Mutations in a minibinder against an Alcanivorax GIY-YIG protein

The target was a GIY-YIG domain-containing protein from Alcanivorax.

Target sequence: MQQWWVYMVECADRSLYTGISTEPARRFHEHNTSPKGARYTRARRPVRPVLLLPGGDRASASQLEARIKRLSRRDKQRLLAALQAEKRQQPLSVWIDTLREP

Starting binder sequence: MSEEELYEVLRREGRKAMEELRPGEPFERRVRFEGRRIPVLFFKEADGSLVLFIVDLSSQRLLVTQRIRKEEAERSLERALRVLERALEEE

Computed backbone of the complex, before any changes:
């Protein structure tokens, strides 16, 4: 079926915005250049993508999005740091998988 | 496709995306490697840097996320390939 993605962008003020999309590359561009961007990100341009996770179907992606949105800023930054290639730890996949659990 | 073929495709596509991709244009190359579906997504940032995401859709895992600056494109791309290699070994 259609692949949904969960993404995060870092805004100009260093805040983090989380969303879902079937076409994340187009969505990143919209956040930076289009009236179709979210009100939050339009006010804080430019934004840069910092996270892209496969979400499966829409319901699964929405659940993962909600879990990521509930993370504190510190925990979001820890998630992003754990995804860095040079800093990856053994339990990275486990932590991401716990975010997927209902 | 062989592992070496996967890395060569990624190297070639990364160089091409750095030179030719415009901000906002969708770019995804689908790769199958050892039975896994591995989309590779590039996004060009406003400053000309390239953001790379490599995902394994079969396992629903993010394998690589890497920012590649134009001035360090070749070195950064090689770093991303080493990250990919380690991520594939973690399976």
């Amino acid at each position: 079926m259609q692949q949904w993605w969960v993404y995060m962008v870092e805004c100009a003020d260093r805040s983090l915005y989380t969303g879902i999309s079937t076409e994340p590359a187009r969505r990143f561009h919209e956040h930076n250049t289009s009236p179709k961007g979210a009100r939050y990100t339009r006010a804080r341009r430019p934004v840069r993508p910092v996270l892209l996770l496969p979400g499966g179907d829409r319901a699964s992606a929405s659940q993962l999005e909600a879990r990521i949105k509930r993370l504190s800023r510190r925990d979001k930054q820890r998630l992003l740091a754990a995804l860095q290639a040079e800093k990856r730890q053994q339990p990275l996949s486990v932590w991401i998988d716990t975010l997927r659990e209902p | 496709m062989s592992e070496e073929e996967l890395y060569e495709v990624l190297r070639r596509e990364g160089r091409k995306a750095m030179e030719e991709l415009r901000p906002g244009e969708p770019f995804e190359r689908r790769v199958r490697f050892e039975g896994r579906r591995i989309p590779v997504l590039f996004f060009k940032e406003a400053d000309g840097s390239l953001v790379l995401f490599i995902v394994d859709l079969s396992s629903q895992r993010l394998l690589v996320t890497q920012r590649i600056r134009k001035e360090e494109a070749e070195r950064s791309l090689e770093r991303a390939l080493r990250v990919l290699e380690r991520a594939l070994e973690e399976e």

All structures and binding outcomes here were computed, and none was checked by experiment.

Round 1 changed binder valine 51 to isoleucine and leucine 57 to lysine. Val51 had grazed target Pro49, while Leu57, in a loop, had rested against target Gln3 and Trp5. The variant ranked far worse and was dropped. No reliable binding pose emerged. A charged lysine may have suited the indole of Trp5 poorly, although neither mutation was tested alone.

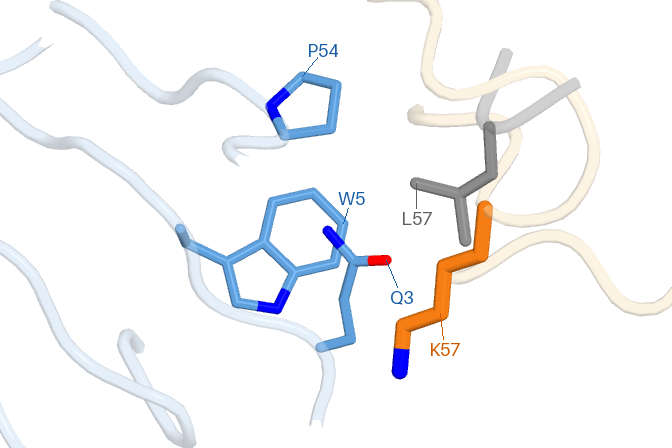
Binder leucine 57 to lysine, with the old side chain in gray, the new one in orange, and target Gln3, Trp5 and Pro54 in blue. Throughout, dashed lines are the polar contacts of just the one model drawn; a bond that most other predictions lack is treated as absent in the text.

Round 2 changed binder proline 23 to asparagine and leucine 41 to isoleucine. Pro23, in a loop, had made no lasting contact, and Leu41, on strand 2, had touched target Leu52. By the model, this design was less likely to bind. Ile41 still met Leu52, but binder Leu62 and Thr65 lost target Leu83, suggesting that altered branching or loop flexibility had disturbed packing elsewhere.

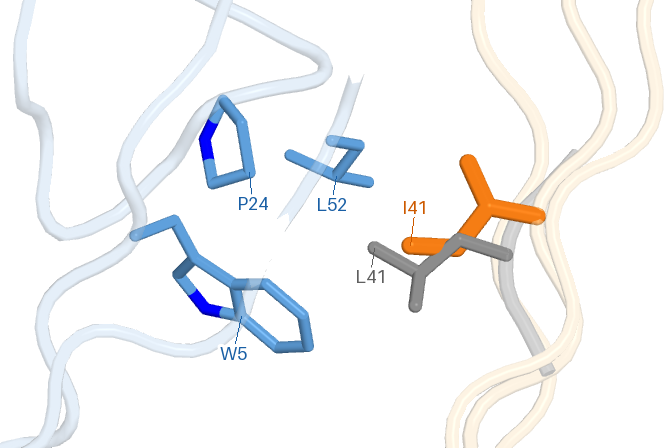
Binder leucine 41 to isoleucine, shown with target Trp5, Pro24 and Leu52.

In round 3, binder valine 64, a strand 4 residue that only brushed target Arg88, became leucine. The design ranked worse. Leu64 found no stable partner, and the binder shifted on the target. Valine's β-branched side chain favors strands, so it may have helped by supporting the binder's own shape.

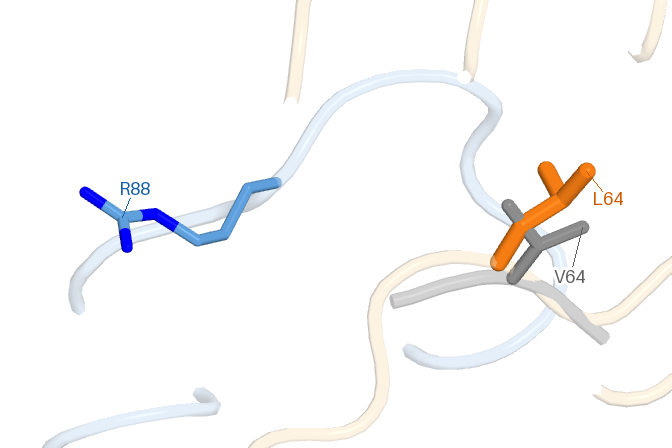
Binder valine 64 to leucine, shown with target Arg88.

Round 4 changed binder glycine 24 to threonine and leucine 57 to serine. Gly24, on strand 1, had lightly touched target Ala25 and His29, and Leu57 had covered target Gln3 and Trp5. The model judged this variant far less likely to bind and could not place it confidently. As in round 1, a polar residue had replaced Leu57, which suggested, without isolating the cause, that Trp5 needed a hydrophobic neighbor.

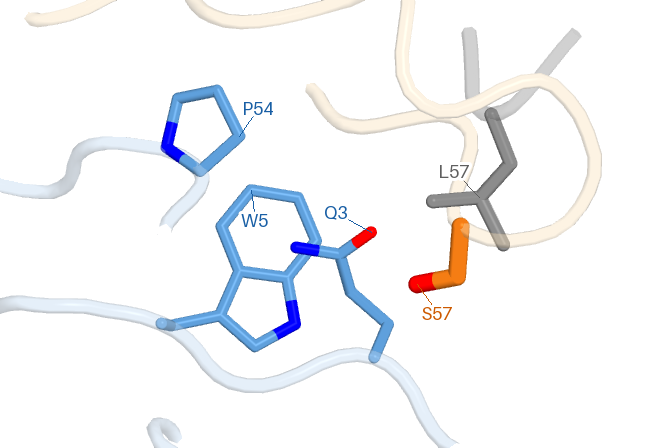
Binder leucine 57 to serine, shown with target Gln3, Trp5 and Pro54.

Round 5 mutated binder leucine 63, on strand 4, to tryptophan. The leucine's backbone had formed a hydrogen bond with target Arg88. This design ranked far worse, with no dependable pose. A backbone bond requires no particular side chain, but the bulky indole may have kept the strand from approaching the target.

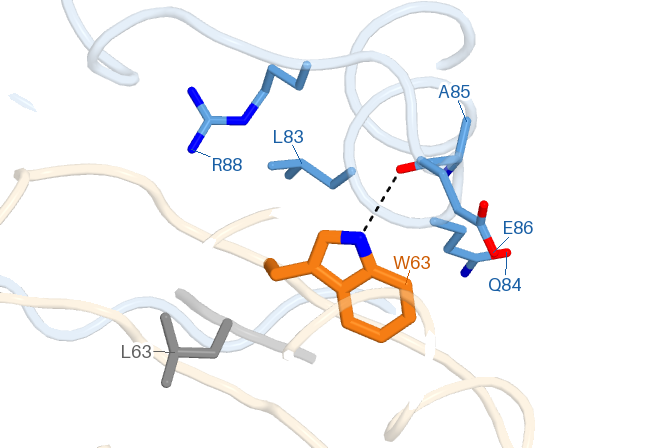
Binder leucine 63 to tryptophan, shown with target Leu83, Gln84, Ala85, Glu86 and Arg88.

Round 6 changed binder valine 55 to alanine on strand 3, where the valine had lain against target Trp5 and Pro54. The variant ranked far better and became the parent sequence. Ala55 kept both partners, and binder Leu57 now also reached Pro54. Binder Leu41 traded target Leu52 for Ala25, while binder Leu62 lost target Leu83. In this sequence, the smaller side chain probably let the sheet settle differently on the target.

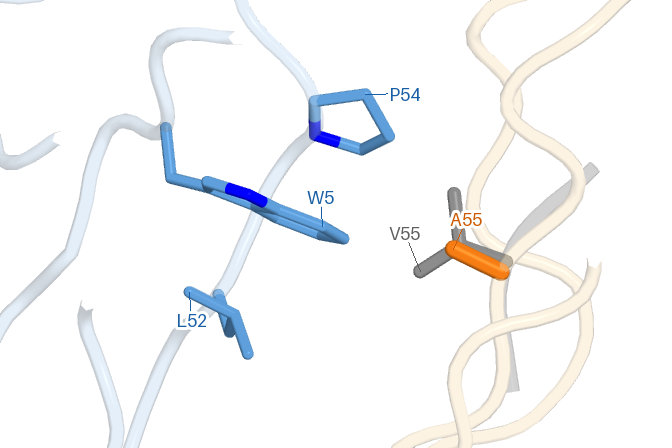
Binder valine 55 to alanine, shown with target Trp5, Leu52 and Pro54.

Round 7 changed binder glycine 24 to histidine and serine 58 to threonine. Gly24 had been skimming target His29 and Asn32, while Ser58, in a loop, had no regular partner. The design was more likely to bind, by the model, and both mutations were kept. His24 made a backbone hydrogen bond to target His29 and lay against Asn32 and Thr33, and binder Ala46 gained target Pro46. Since Thr58 stayed unengaged, histidine's fit to this polar patch was the likelier, though unproven, cause.

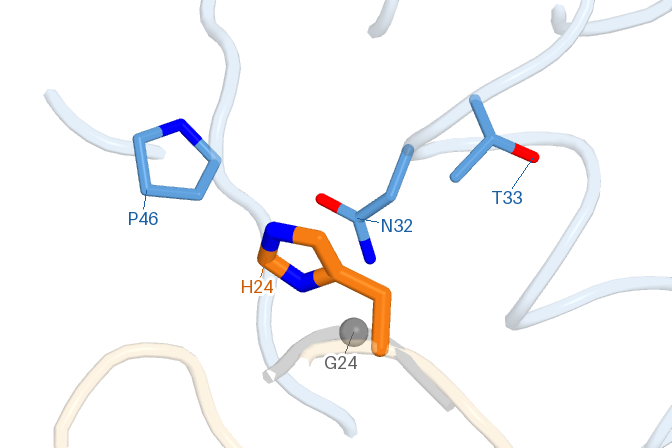
Binder glycine 24 to histidine, shown with target Asn32, Thr33 and Pro46.

Round 8 changed threonine 65 to serine and glutamine 66 to methionine on binder strand 4. Thr65 had only grazed target Leu83, and Gln66 had made no persistent contact. The ranking was about the same, so the parent sequence stayed. Ser65 settled against Leu83 and Met66 found no partner, apparently too little change to matter.

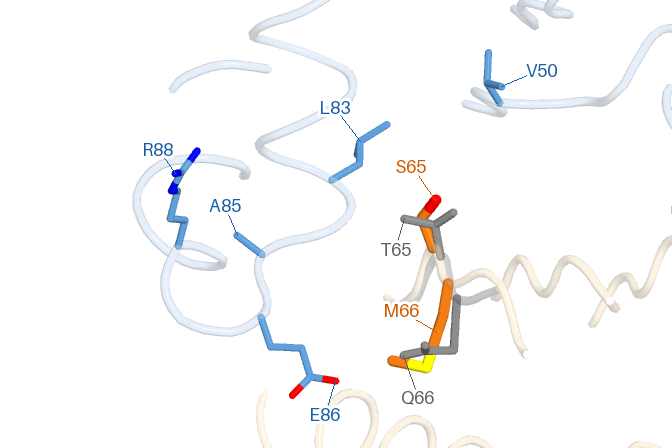
Binder threonine 65 to serine and glutamine 66 to methionine, shown with target Val50, Leu83, Ala85, Glu86 and Arg88.

In round 9, binder proline 26 and phenylalanine 43 both became isoleucine. Pro26, on strand 1, had met target Ala25 and His29, and Phe43, on strand 2, had met target Phe28 and Pro49. The result ranked far worse. Ile43 kept those partners, and Ile26 exchanged His29 for Phe28. Binder Arg79 gained target Glu86, but binder His24 lost its hydrogen bond and Ala46 left target Pro46. The rigid proline, the aromatic ring or both may have held this region in register.

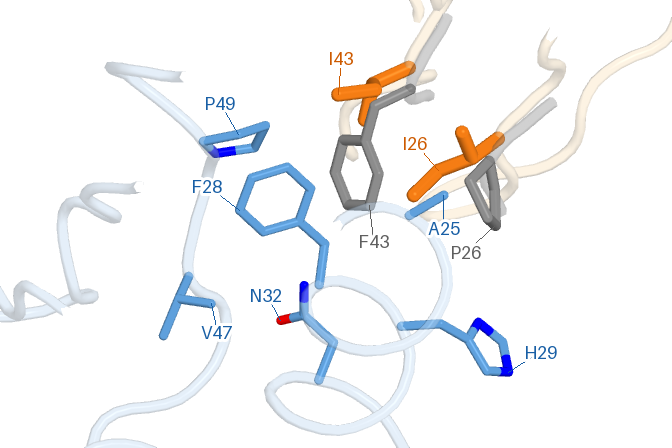
Binder proline 26 and phenylalanine 43 to isoleucine, shown with target Ala25, Phe28, His29 and Pro49.

Round 10 changed binder glutamate 45 to asparagine and alanine 55 to glycine. Glu45, on strand 2, had formed a salt bridge with target Arg48, and Ala55 had touched target Trp5 and Pro54. Binding was predicted to be far less likely, and no convincing pose was found. Asparagine lacks the charge for that bridge, and glycine removes a packing methyl and loosens strands, so either could have been responsible.

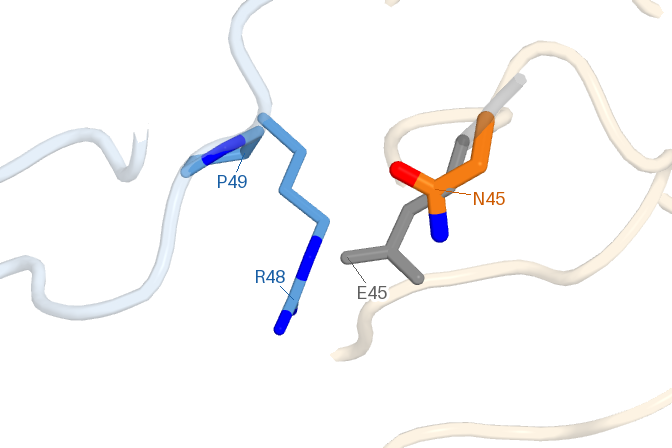
Binder glutamate 45 to asparagine, shown with target Arg48 and Pro49.

Round 11 changed binder valine 51, on strand 3, to threonine and threonine 65 to serine. The old residues had made glancing contact with target Pro49 and Leu83, respectively. This design ranked better and became the parent sequence. Thr51 packed against Pro49, while Ser65 brushed target Val50, Leu83 and Gln84. Binder Gln66 gained a hydrogen bond to the backbone of Gln84, and binder Arg79 a salt bridge with target Glu86. Ser65 had brought no gain alongside Met66, so the benefit may have depended on Thr51 or on retaining Gln66.

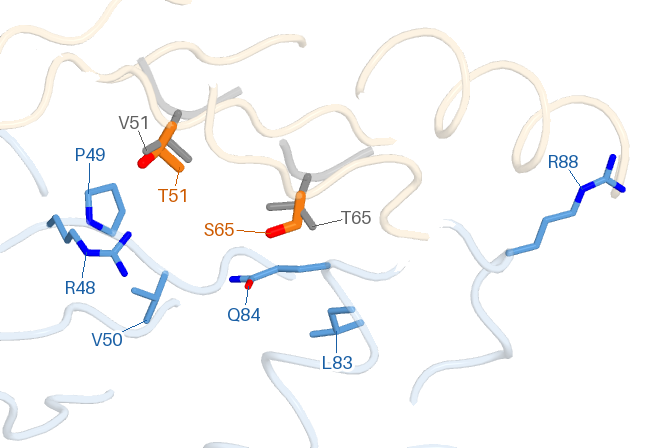
Binder valine 51 to threonine and threonine 65 to serine, shown with target Pro49, Val50, Leu83 and Gln84.

Round 12 changed binder alanine 55 to valine and glutamine 66 to lysine. Ala55 had rested on target Trp5, and Gln66 had bonded to the backbone of target Gln84. The variant ranked about level and was not adopted. Lys66 kept the bond, Val55 added target Pro54, and binder Arg67 met target Arg48. Binder Leu57 lost Pro54, and binder Arg82 lost a salt bridge with target Glu86. Alanine's earlier advantage may have depended on its surroundings, or lysine may have offset its loss.

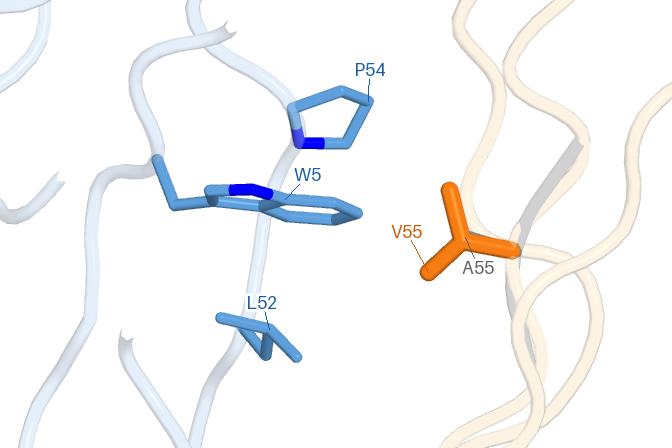
Binder alanine 55 to valine, shown with target Trp5, Leu52 and Pro54.

Round 13 mutated binder arginine 86, on helix 2, to histidine. The arginine had donated a hydrogen bond to the backbone of target Glu86. By the model, binding was about as likely as before, and the parent sequence was retained. His86 leaned on target Lys87 instead, perhaps an even exchange.

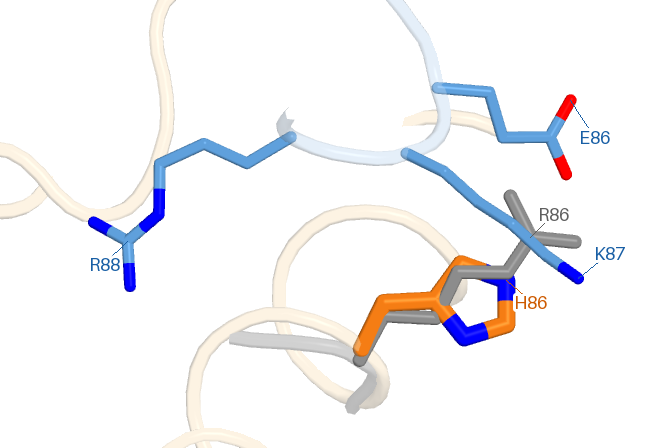
Binder arginine 86 to histidine, shown with target Glu86, Lys87 and Arg88.

Round 14 changed binder leucine 62 to tyrosine and glutamate 89 to proline. Leu62, on strand 4, had touched target Leu53, while Glu89, on helix 2, had no stable contact. The design ranked far worse. Tyr62 kept Leu53 and added packing with target Leu83 and a hydrogen bond to its backbone. However, binder His24 lost its hydrogen bond, and Ala46 and Thr51 parted from target Pro46 and Pro49. The larger ring may have tilted the binder, or proline may have disturbed the helix.

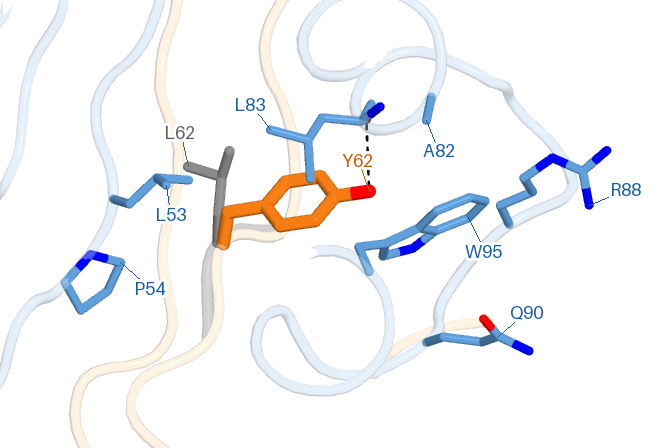
Binder leucine 62 to tyrosine, shown with target residues including Leu53, Pro54, Leu83 and Trp95.

Round 15 changed binder histidine 24 to glycine and serine 65 to threonine. His24 had engaged target His29, Asn32 and Thr33, and Ser65 had skimmed target Val50, Leu83 and Gln84. The model rated the variant less likely to bind. Gly24 merely grazed His29, Thr65 pressed against Leu83, and binder Thr51 lost target Pro49. This supported a role for the histidine, although position 65 may have contributed.

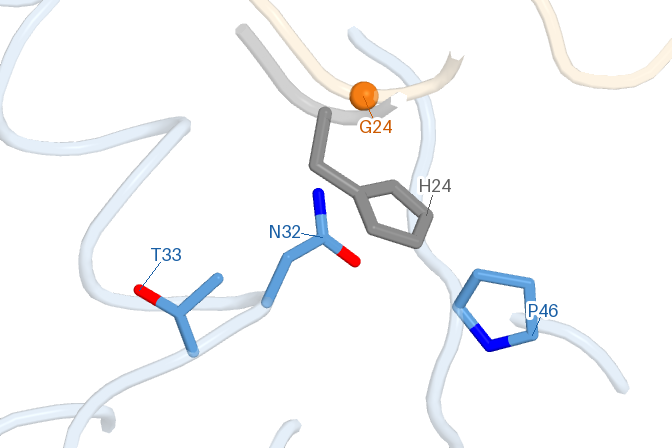
Binder histidine 24 to glycine, shown with target Asn32, Thr33 and Pro46.

Round 16 changed binder glutamate 89, which had no lasting target contact, to arginine. The ranking was essentially unchanged, and the mutation was not kept. Arg89 was equally unengaged, which probably explained why reversing the charge mattered so little.

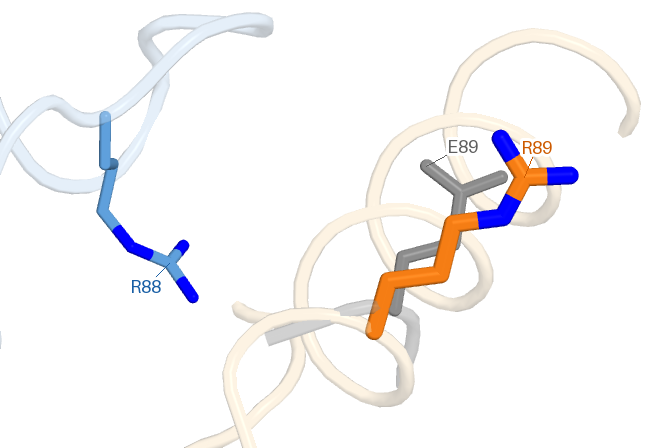
Binder glutamate 89 to arginine, shown with target Arg88.

The best design was the parent sequence from round 11, carrying His24, Thr51, Ala55, Thr58 and Ser65. It ranked far better than the starting binder, and its interface was predicted with confidence.

Final binder sequence: MSEEELYEVLRREGRKAMEELRPHEPFERRVRFEGRRIPVLFFKEADGSLTLFIADLTSQRLLVSQRIRKEEAERSLERALRVLERALEEE

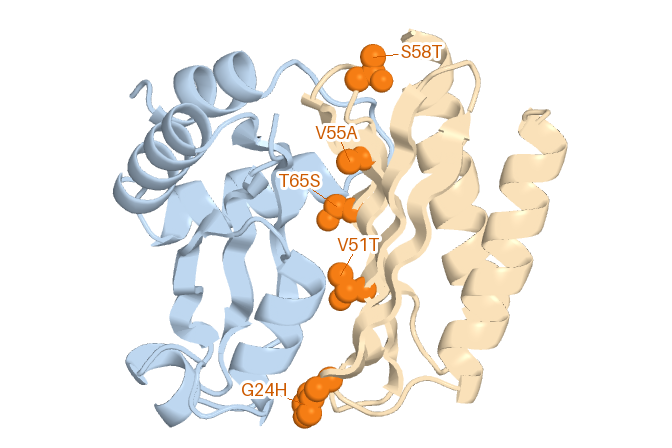
The final complex, with the target in pale blue, the binder in pale orange and the mutated side chains as orange spheres.

Against this target, the predictions favored a largely hydrophobic sheet face. Binder Phe43 met target Phe28 and Pro49, the untested binder Phe53 spanned target Pro49 through Leu52, and binder Leu62 met target Leu53. Target Trp5 was best served by leucine at binder position 57 and a small nonpolar residue at 55, where alanine was preferred, though valine paired with Lys66 ranked similarly.

Around that core, the predictions favored binder His24 and Pro26 against the target helix bearing His29, and binder Thr51 together with Ser65. They also favored complementary charges, with binder Glu45 facing target Arg48, and binder Arg79 and Arg82 facing target Glu86.

They disfavored enlarging binder position 63 to tryptophan or 64 to leucine. On the weaker evidence of paired mutations, other binder choices to avoid were polar residues at 57, glycine at 24 or 55, isoleucine at 26, 41 or 43, loss of the charge at 45, and tyrosine at 62 combined with proline at 89.